# Designing an antibody Fv against a Pseudomonas DUF2384 domain-containing protein

Target, the DUF2384 domain-containing protein: MDSKQNHGQESMAVELIQRQAELVFGNKAKADHWLSQPTVEAGDCSRLQMAHSRVGYEAVKAELDRLGHGFAC

Starting Fv: VH: QVQLVQSGAEVKKPGASVKVSCKASGYTFTRYAINWMRQAPGQGLEWMGWIYPALSATTYADKFQGRVTFTLDTSISTAYMELSRLRSDDTAVYYCARDDDDDGAPSAYWGQGTLVTVSS VL: DVVMTQSPLSLPVTLGQPASISCRSSQSLNDNVPFDELHWYLQKPGQSPQLLIYLVSNRFSGVPDRFSGSGSGTDFTLKISRVEAEDVGVYYCMQAIGARTTFGQGTKLEIK

Modelled complex:
Amino acid sequence: MDSKQNHGQESMAVELIQRQAELVFGNKAKADHWLSQPTVEAGDCSRLQMAHSRVGYEAVKAELDRLGHGFAC
Amino acid sequence: QVQLVQSGAEVKKPGASVKVSCKASGYTFTRYAINWMRQAPGQGLEWMGWIYPALSATTYADKFQGRVTFTLDTSISTAYMELSRLRSDDTAVYYCARDDDDDGAPSAYWGQGTLVTVSS
Amino acid sequence: DVVMTQSPLSLPVTLGQPASISCRSSQSLNDNVPFDELHWYLQKPGQSPQLLIYLVSNRFSGVPDRFSGSGSGTDFTLKISRVEAEDVGVYYCMQAIGARTTFGQGTKLEIK
């Protein structure tokens, strides 16, 4: 079985990050691209992959909050 | 066989700084957050913050904001916690701990602790 | 900040008997926010803390099945069905709302 006890948490985290990125970039394709780019420091892990963990989710959310805050100002 | 090995005990005077190291092994260092906690003698656990190497992201507990800095040396898989302007009530055992992201388990693997004593 | 309040703070138990520790948070843990959940740690005498229970009720690897966790909202419970000598130590609950952590004050379990 592929279900782990925290799979509901991970699915919710990824979905929330995708929705937030769409709002920040105003375009699904731009959001998806930004989320899927590999990062050098994380061994080519993408932000979308990072969102599967509690700290990764919060770190990506904080980046998006900063980008969205700039839009509000 | 995740291991976190911390630097040895330190004795400091008030006003000084201390830098505690946490060397990681048995996993890909850059993929997992490191949390920092402390425990004053006879007291409970207190969270100081975390560093996430993948994004070079940090979060500090409000109490330590402005006095604590987390850094990394990824070439030797080591995290550092530096606490400045030390006071006698900073005397504590300092711990690093790694999350287990696969299970959603925070602070699942702990270092052995580093005693920092701040005294006149 | 979220405050975590444990009860009791001191828990003498007869060997082989059950034990129960309560943890109450000042804010309800939010099921609509990922990873806003309750966890339990044990610090045995002279040792680093070790994770026992994560996400309210899941036993971490190597934790005996005599340990169980339950609860929701603001009220959580750790139970030990039969206390053994190796269970002596200080138990902490911990919440991680927004990946910011607050520990309870600790419950010292002793064999009487």
């Amino acid at each position: 079985m592929d279900s782990k006890q925290n799979h509901g948490q991970e699915s919710m985290a990824v979905e929330l990050i995708q929705r937030q990125a769409e709002l920040v970039f105003g375009n699904k394709a731009k959001a998806d691209h930004w989320l899927s780019q590999p990062t050098v420091e994380a061994g080519d892990c993408s932000r979308l992959q990072m969102a599967h963990s509690r700290v990764g989710y919060e770190a990506v959310k904080a980046e998006l909050d900063r980008l969205g805050h700039g839009f509000a100002c | 066989q995740v291991q976190l090995v911390q630097s040895g005990a330190e004795v400091k005077k008030p006003g000084a700084s201390v830098k505690v190291s946490c060397k990681a092994s048995g996993y890909t260092f850059t993929r997992y957050a490191i949390n920092w906690m402390r425990q004053a003698p006879g007291q409970g656990l207190e969270w100081m913050g975390w560093i996430y190497p993948a994004l070079s992201a940090t979060t500090y507990a409000d109490k330590f904001q402005g006095r604590v800095t987390f850094t990394l040396d990824t070439s030797i898989s080591t995290a550092y916690m530096e606490l400045s302007r030390l006071r006698s009530d900073d005397t504590a055992v300092y711990y690093c701990a790694r999350d287990d992201d696969d299970d959603g388990a925070p602070s699942a693997y702990w270092g052995q602790g580093t005693l920092v004593t701040v005294s006149s | 900040d979220v405050v975590m309040t444990q009860s009791p703070l001191s828990l003498p138990v007869t060997l082989g008997q059950p034990a129960s520790i309560s943890c109450r948070s000042s804010q309800s843990l939010n099921d609509n926010v990922p990873f806003d959940e309750l966890h339990w740690y044990l610090q045995k005498p002279g040792q680093s803390p070790q994770l026992l229970i994560y996400l309210v009720s899941n036993r971490f690897s190597g934790v005996p099945d005599r340990f169980s966790g339950s609860g929701s909202g603001t009220d959580f419970t750790l139970k030990i069905s039969r206390v053994e000598a190796e269970d002596v130590g200080v138990y902490y609950c911990m919440q991680a709302i927004g990946a910011r952590t607050t520990f309870g004050q600790g419950t010292k379990l002793e064999i009487k």

HC and LC denote the binder's heavy and light chains, and residues are numbered sequentially along each chain, not by an antibody scheme. All structures and effects on binding described here are computed predictions, and none has been measured at the bench.

The site is mostly helical. In the starting model, CDR-H2 covers a largely nonpolar patch formed by target M50, V55, G56, A59 and V60, while CDR-H1 reaches a loop at target E41. LC P34 and F35, in CDR-L1, lie against the target's N-terminal helix between Q9 and L16. Target S53 and R54 sit where the two binder chains meet, with CDR-H3 beside them, and CDR-L3 touches target E58.

Each candidate is built on the running best and compared with it, beginning with the starting Fv.

## 1. LC D31->E

LC D31, in CDR-L1, only grazes target M12. The swap keeps its negative charge and adds a methylene group.

The change is predicted to be tolerated, with no clear gain, and the starting Fv remains the running best. Glutamate grazes target M12 just as aspartate does, so the extra reach apparently finds nothing useful.

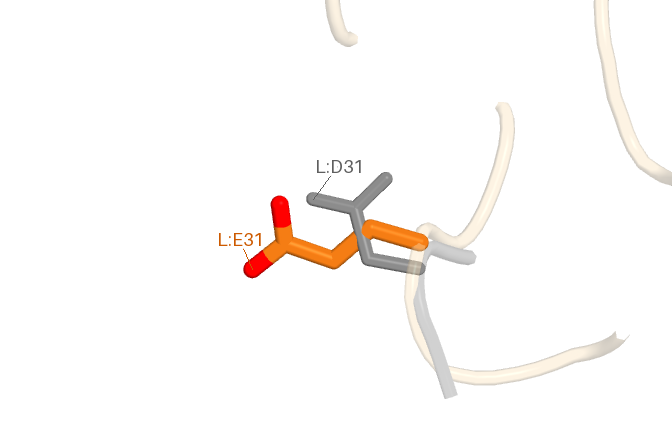
LC D31->E, with the old side chain in gray and the new one in orange; target residues are blue in these close-ups, though none is near enough to be drawn here. Here and below, any dashes link polar atoms that lie close in one sampled model; the description keeps to bonds found in a majority of the models.

## 2. HC D99->S

HC D99, in CDR-H3, forms a salt bridge with target R54. Serine is shorter and uncharged.

This candidate underperforms in silico and is dropped. Its placement on the target is too uncertain for contacts to be read. Losing a negative charge near target R54 is a plausible cause, although the aspartate may also help shape CDR-H3.

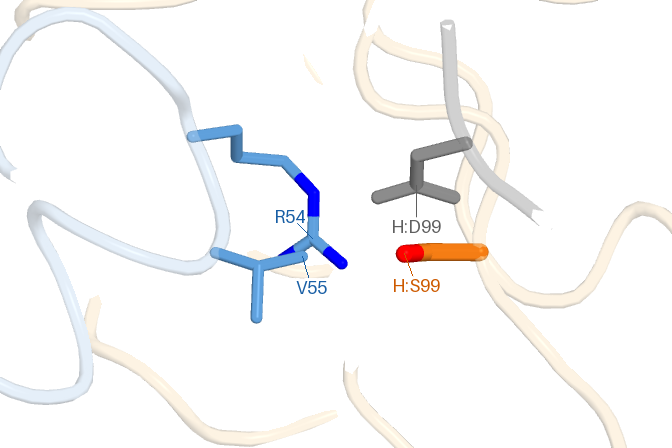
HC D99->S, shown with target R54 and V55.

## 3. LC R100->T

LC R100, in CDR-L3, has no consistent contact with the target. Threonine replaces its long, positive side chain with a small neutral one.

The swap is predicted to be advantageous, and the candidate becomes the running best. LC T100 only brushes target R54, but the interface shifts around it. HC W50 now meets target E58, HC A57 meets target A59, and HC D101 hydrogen-bonds to target S53. In exchange, target R54 loses its salt bridge with HC D99 and its contact with HC P106, and the backbone hydrogen bond between HC D103 and target N6 disappears.

Removing a positive charge near target R54 probably eases repulsion or crowding. The result also suggests that the HC D99 salt bridge itself is dispensable in this setting.

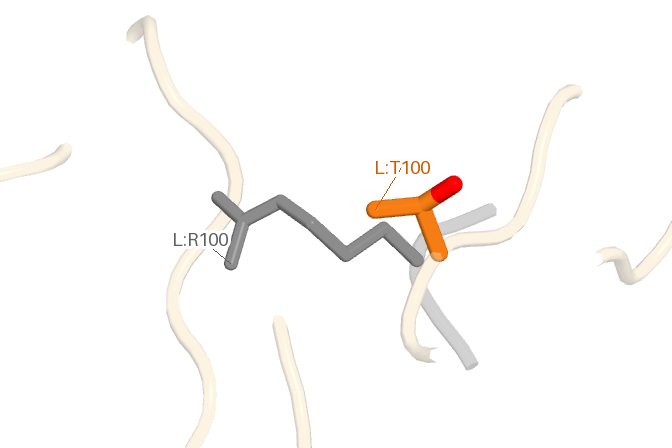
LC R100->T, with no target residue close enough to be drawn.

## 4. LC D36->V

LC D36 follows LC P34 and F35 in CDR-L1 and makes only marginal contact with target Q9. Valine is nonpolar and branches close to the backbone.

In silico, the candidate underperforms by a wide margin, so the swap is not kept. No reliable binding arrangement emerges. The faint original contact cannot explain so large an effect, which may instead reflect a change in the loop's shape or charge.

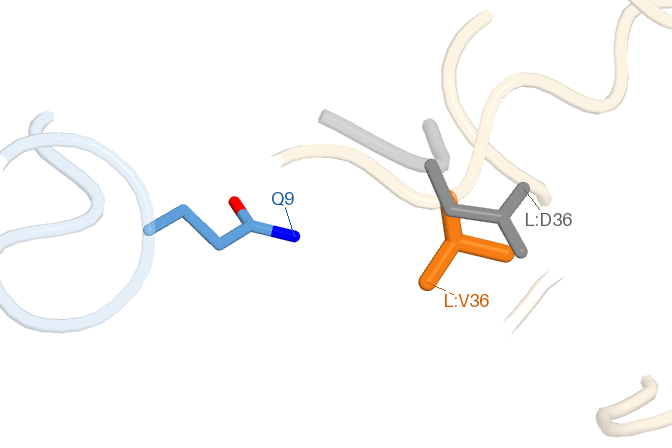
LC D36->V, shown with target Q9.

## 5. LC D31->E

The longer acid is tried again, now alongside LC T100. LC D31 still just skims target M12.

The candidate is about level with the running best in silico and is not carried forward. LC E31 keeps the same faint contact, while a salt bridge that the running best makes between LC E37 and target R54 is lost without evident cost. Either acid seems to suit this peripheral position.

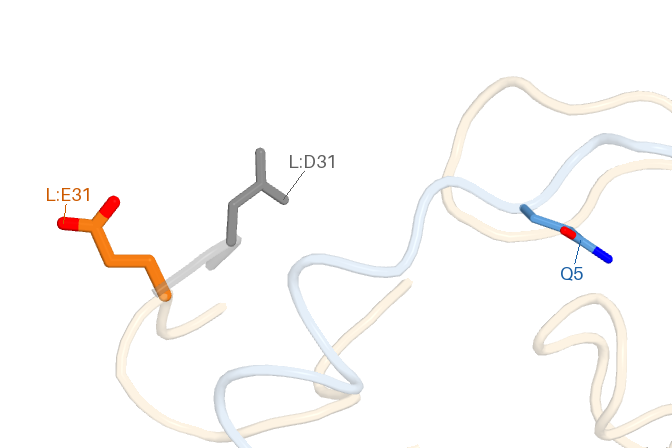
LC D31->E, shown with target Q5.

## 6. HC T30->I

In the running best, HC T30 of CDR-H1 lightly touches target E41 and A42. Isoleucine keeps the branching, removes the hydroxyl and adds bulk.

The prediction is that this swap is tolerated but brings no benefit, so threonine stays. HC I30 rests more firmly against target A42. A little extra nonpolar contact at this edge of the site seems to count for little.

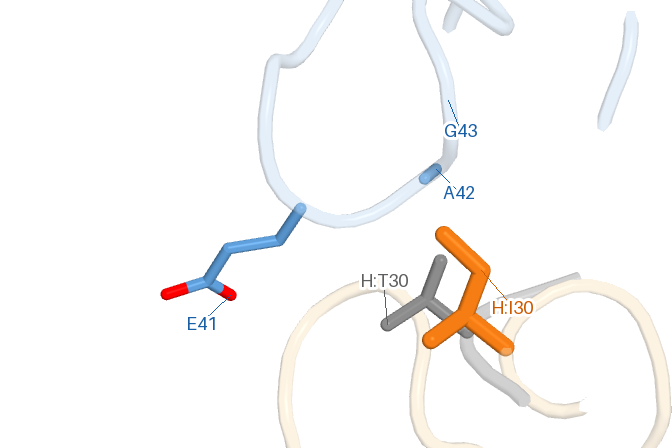
HC T30->I, shown with target E41, A42 and G43.

## 7. LC L55->V

LC L55, in CDR-L2, lies against target N6. Valine is also nonpolar but has a shorter reach.

This candidate outperforms the running best in silico and replaces it. LC V55 has no persistent target contact in this model. The contact between HC A57 and target A59 is also lost, as is the salt bridge between LC E37 and target R54. These losses do not explain the gain; one possibility is that a smaller side chain leaves more room for the target's N-terminal helix.

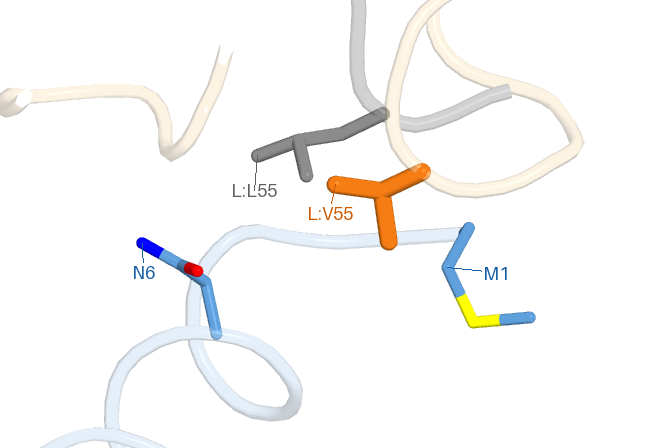
LC L55->V, shown with target M1 and N6.

## 8. LC D36->V

Valine is now tried in a design carrying LC V55 and T100. Here too, LC D36 only brushes target Q9.

The swap is predicted to be damaging and is discarded. LC V36 makes no stable contact, and its neighbours lose part of their hold on the N-terminal helix. LC P34 leaves target M12, and LC F35 gives up both its packing and its backbone hydrogen bond with target Q9.

New contacts form between LC F35 and target H52, LC E37 and target R54, and HC A57 and target A59. The pattern suggests that CDR-L1 slips into a less favorable position in this background.

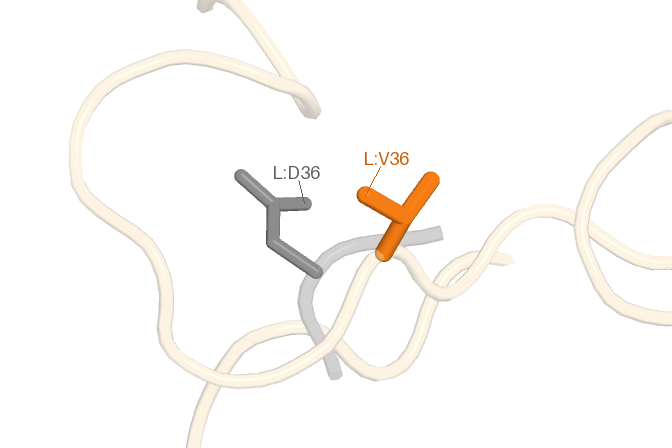
LC D36->V, with no target residue within drawing distance.

## 9. HC R31->Q / HC G104->F / LC G98->M

HC R31, in CDR-H1, has no regular partner on the target. HC G104, in CDR-H3, grazes target N6, and LC G98, in CDR-L3, makes a backbone hydrogen bond with target R54.

Together the swaps are predicted to be severely damaging, and none is kept. The modelled complex is too uncertain to interpret. Glycine fits tight spaces and permits unusual backbone angles, so a bulky replacement could distort either loop, but no single swap can be blamed.

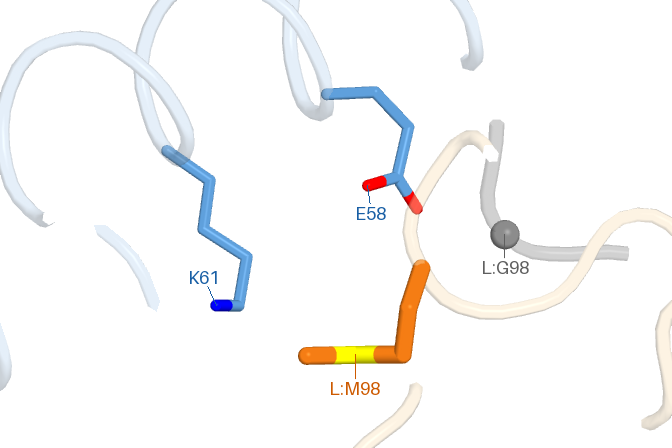
LC G98->M, one of this candidate's swaps, shown with target E58 and K61.

## 10. HC Y52->W

HC Y52, in CDR-H2, sits on the nonpolar patch, touching target M50, V55, G56 and A59. Tryptophan offers a larger aromatic surface.

The candidate underperforms heavily in silico, and tyrosine is retained. HC W52 touches the same target residues, so the contacts alone do not account for the drop. The shallow surface around target G56 may match tyrosine's shape closely and accommodate the wider indole poorly.

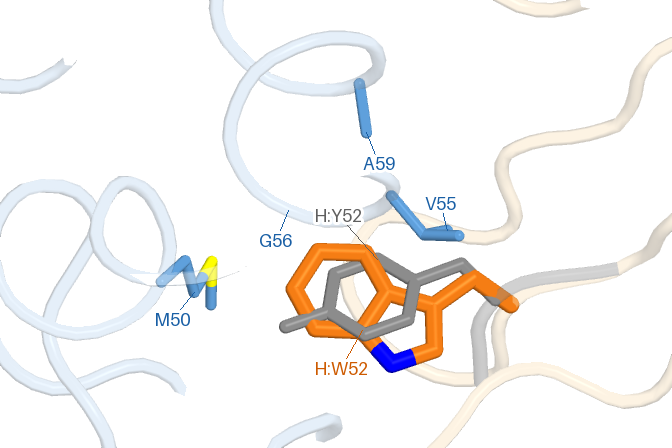
HC Y52->W, shown with target M50, V55, G56 and A59.

## 11. LC T101->E

LC T101, in CDR-L3, hydrogen-bonds to target R54. Glutamate adds length and a negative charge.

Predicted to be advantageous, this swap joins the running best. LC E101 lies along target R54 and forms a salt bridge with it. The LC E37 salt bridge to the same arginine returns, as does the contact between HC A57 and target A59, while LC F35 loses its backbone hydrogen bond with target Q9.

Charge complementarity is the likely reason for the gain. Arginine's guanidinium group can engage more than one carboxylate, and the LC now supplies acids from both CDR-L1 and CDR-L3.

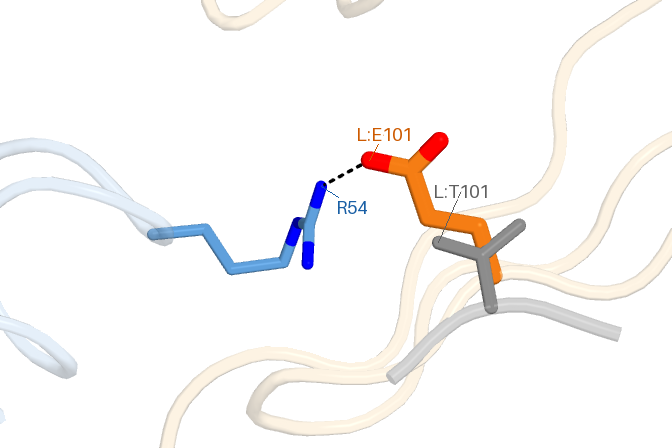
LC T101->E, shown with target R54.

## 12. LC D36->V

This swap recurs with LC E101 in place. LC D36 remains in slight contact with target Q9.

Once more the candidate underperforms in silico, leaving the running best unchanged. LC V36 finds no lasting partner, LC P34 loses target M12, and the salt bridge between LC E37 and target R54 breaks. As in candidate 8, the cost seems to arise through neighbouring loop residues.

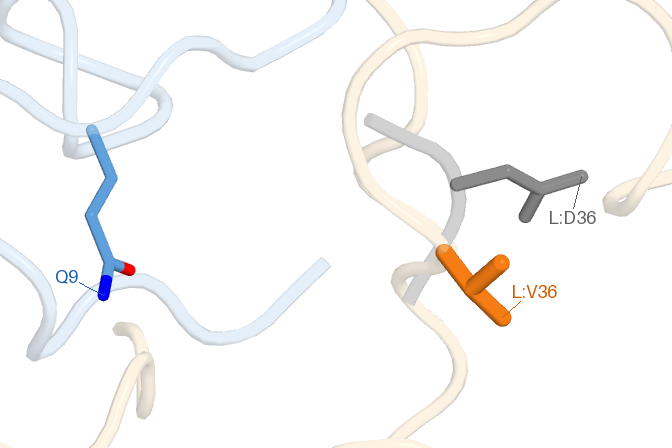
LC D36->V, drawn beside target Q9.

## 13. HC T30->P / LC D36->V / LC L38->Y

HC T30 now rests against target E41. In CDR-L1, LC D36 skims target Q9, and LC L38 has no consistent target contact.

The combination outperforms the running best in silico, and all three swaps are carried forward. HC P30 keeps the contact with target E41, LC V36 makes a backbone hydrogen bond with target Q9, and LC Y38 has no steady partner on the target.

Valine alone is predicted to be damaging in this same background, so the accompanying swaps must either outweigh it or change its effect. LC Y38 might reposition CDR-L1, or HC P30 might stiffen CDR-H1. Neither is tested alone, so the credit cannot be assigned.

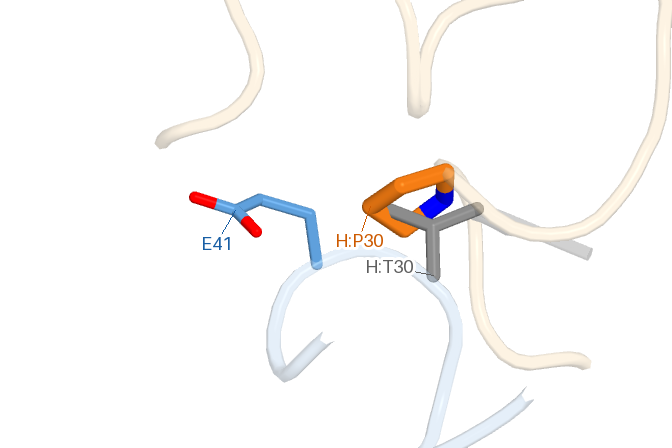
HC T30->P, one of this candidate's swaps, shown with target E41.

## 14. HC D101->N

HC D101, in CDR-H3, lies against target S53. Asparagine has nearly the same shape without the charge.

The swap is predicted to be tolerated, making no real difference, and aspartate stays. HC N101 only grazes target S53 and V55. Neither the charge nor close packing appears essential at this position.

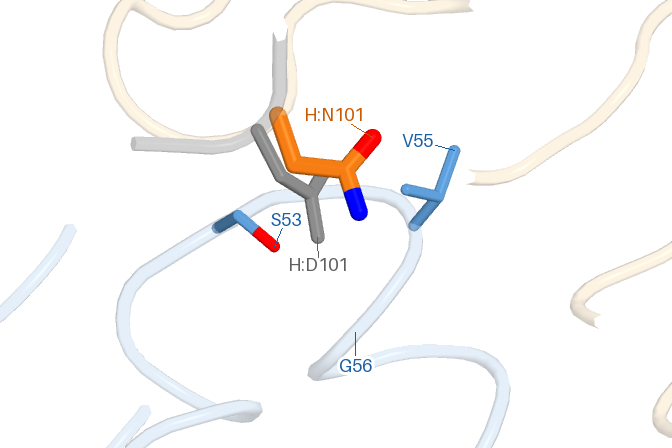
HC D101->N, shown with target S53, V55 and G56.

## 15. HC Y52->R

HC Y52 still covers target M50, V55, G56 and A59. Arginine exchanges its ring for a flexible, positively charged chain.

The predicted effect is strongly damaging, and the swap is rejected. HC R52 keeps target V55 and G56 but loses target M50 and A59. Contacts also disappear between HC P30 and target E41, HC D101 and target S53, and LC V55 and target N6, a pair that touches in the running best.

A charged side chain is probably a poor match for this nonpolar patch. Taken with candidate 10, the result suggests that both the shape and the chemistry of tyrosine matter.

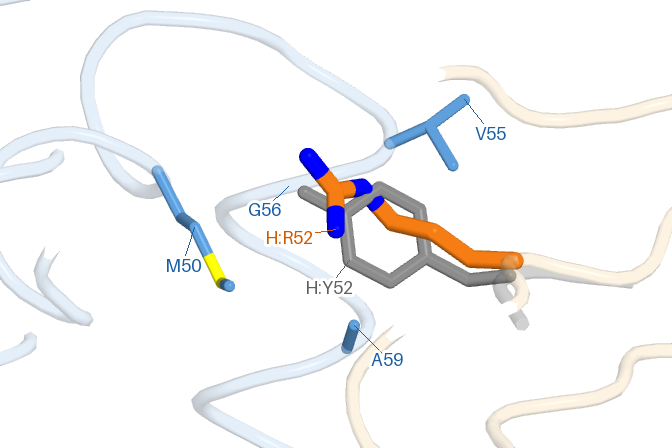
HC Y52->R, shown with target M50, V55, G56 and A59.

## 16. LC A96->G

LC A96, in CDR-L3, sits against target R54. Glycine removes its methyl group and frees the backbone.

In silico this candidate outperforms the running best, and the swap is kept. LC G96 only brushes target R54. Across the interface, HC W50 gains target A59, and HC L55 and S56 form backbone hydrogen bonds with target R66. Packing is lost between HC A33 and target V55, HC D101 and target S53, and LC V55 and target N6.

Extra room beside target R54 may let the Fv settle differently, bringing CDR-H2 within reach of target R66.

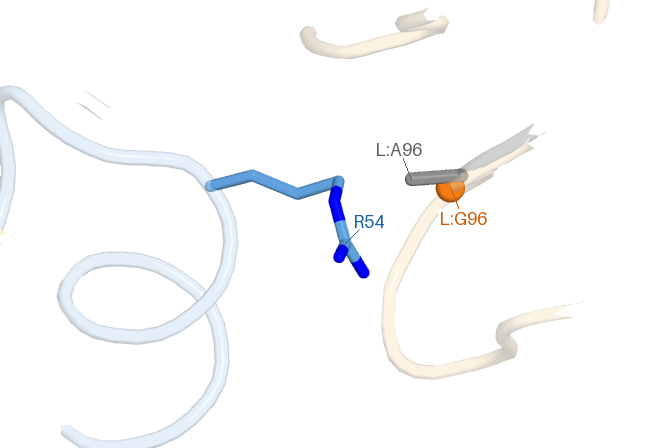
LC A96->G, shown with target R54.

## The best design

Candidate 16 is the best overall. It far outperforms the starting Fv in silico, and its interface is predicted with confidence. It carries HC T30->P / LC D36->V / LC L38->Y / LC L55->V / LC A96->G / LC R100->T / LC T101->E.

Final Fv: VH: QVQLVQSGAEVKKPGASVKVSCKASGYTFPRYAINWMRQAPGQGLEWMGWIYPALSATTYADKFQGRVTFTLDTSISTAYMELSRLRSDDTAVYYCARDDDDDGAPSAYWGQGTLVTVSS VL: DVVMTQSPLSLPVTLGQPASISCRSSQSLNDNVPFVEYHWYLQKPGQSPQLLIYVVSNRFSGVPDRFSGSGSGTDFTLKISRVEAEDVGVYYCMQGIGATETFGQGTKLEIK

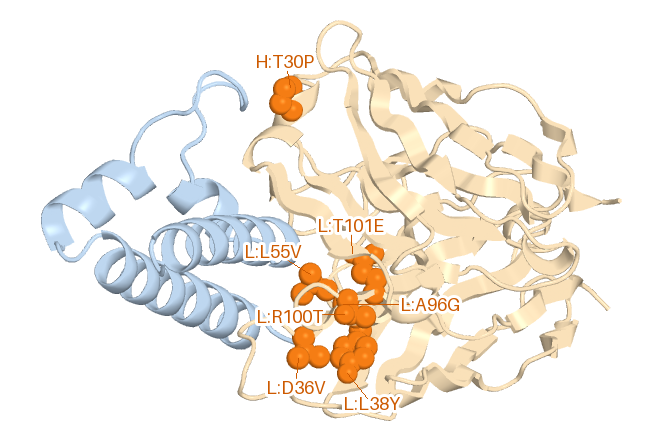
The whole final complex, with the target in pale blue, the binder in pale orange and the side chains that differ from the start as orange spheres.

## What this target wants from a binder

The predictions favor an acidic, uncrowded setting for target R54. LC E37 and E101 supply salt bridges, and LC G98 adds a backbone hydrogen bond. Nearby, glycine is preferred to alanine at LC 96 and threonine to arginine at LC 100. Aspartate is preferred to serine at HC 99 in the starting Fv, although its salt bridge does not persist.

On the nonpolar patch around target V55 and A59, the modelled interface rests on the aromatic and aliphatic side chains of HC W50, Y52 and L55, with backbone hydrogen bonds extending it to target R66. Tyrosine is strongly favored at HC 52, where tryptophan and arginine are best avoided.

Along the target's N-terminal helix, LC P34 and F35 provide nonpolar packing, and the smaller valine is favored over leucine at LC 55. The predictions argue against LC D36->V on its own, accepting it only in the combination with HC P30 and LC Y38. They also disfavor the set of swaps that puts bulky residues at HC G104 and LC G98. Conservative swaps at LC 31 and HC 101, like isoleucine at HC 30, are expected to change little.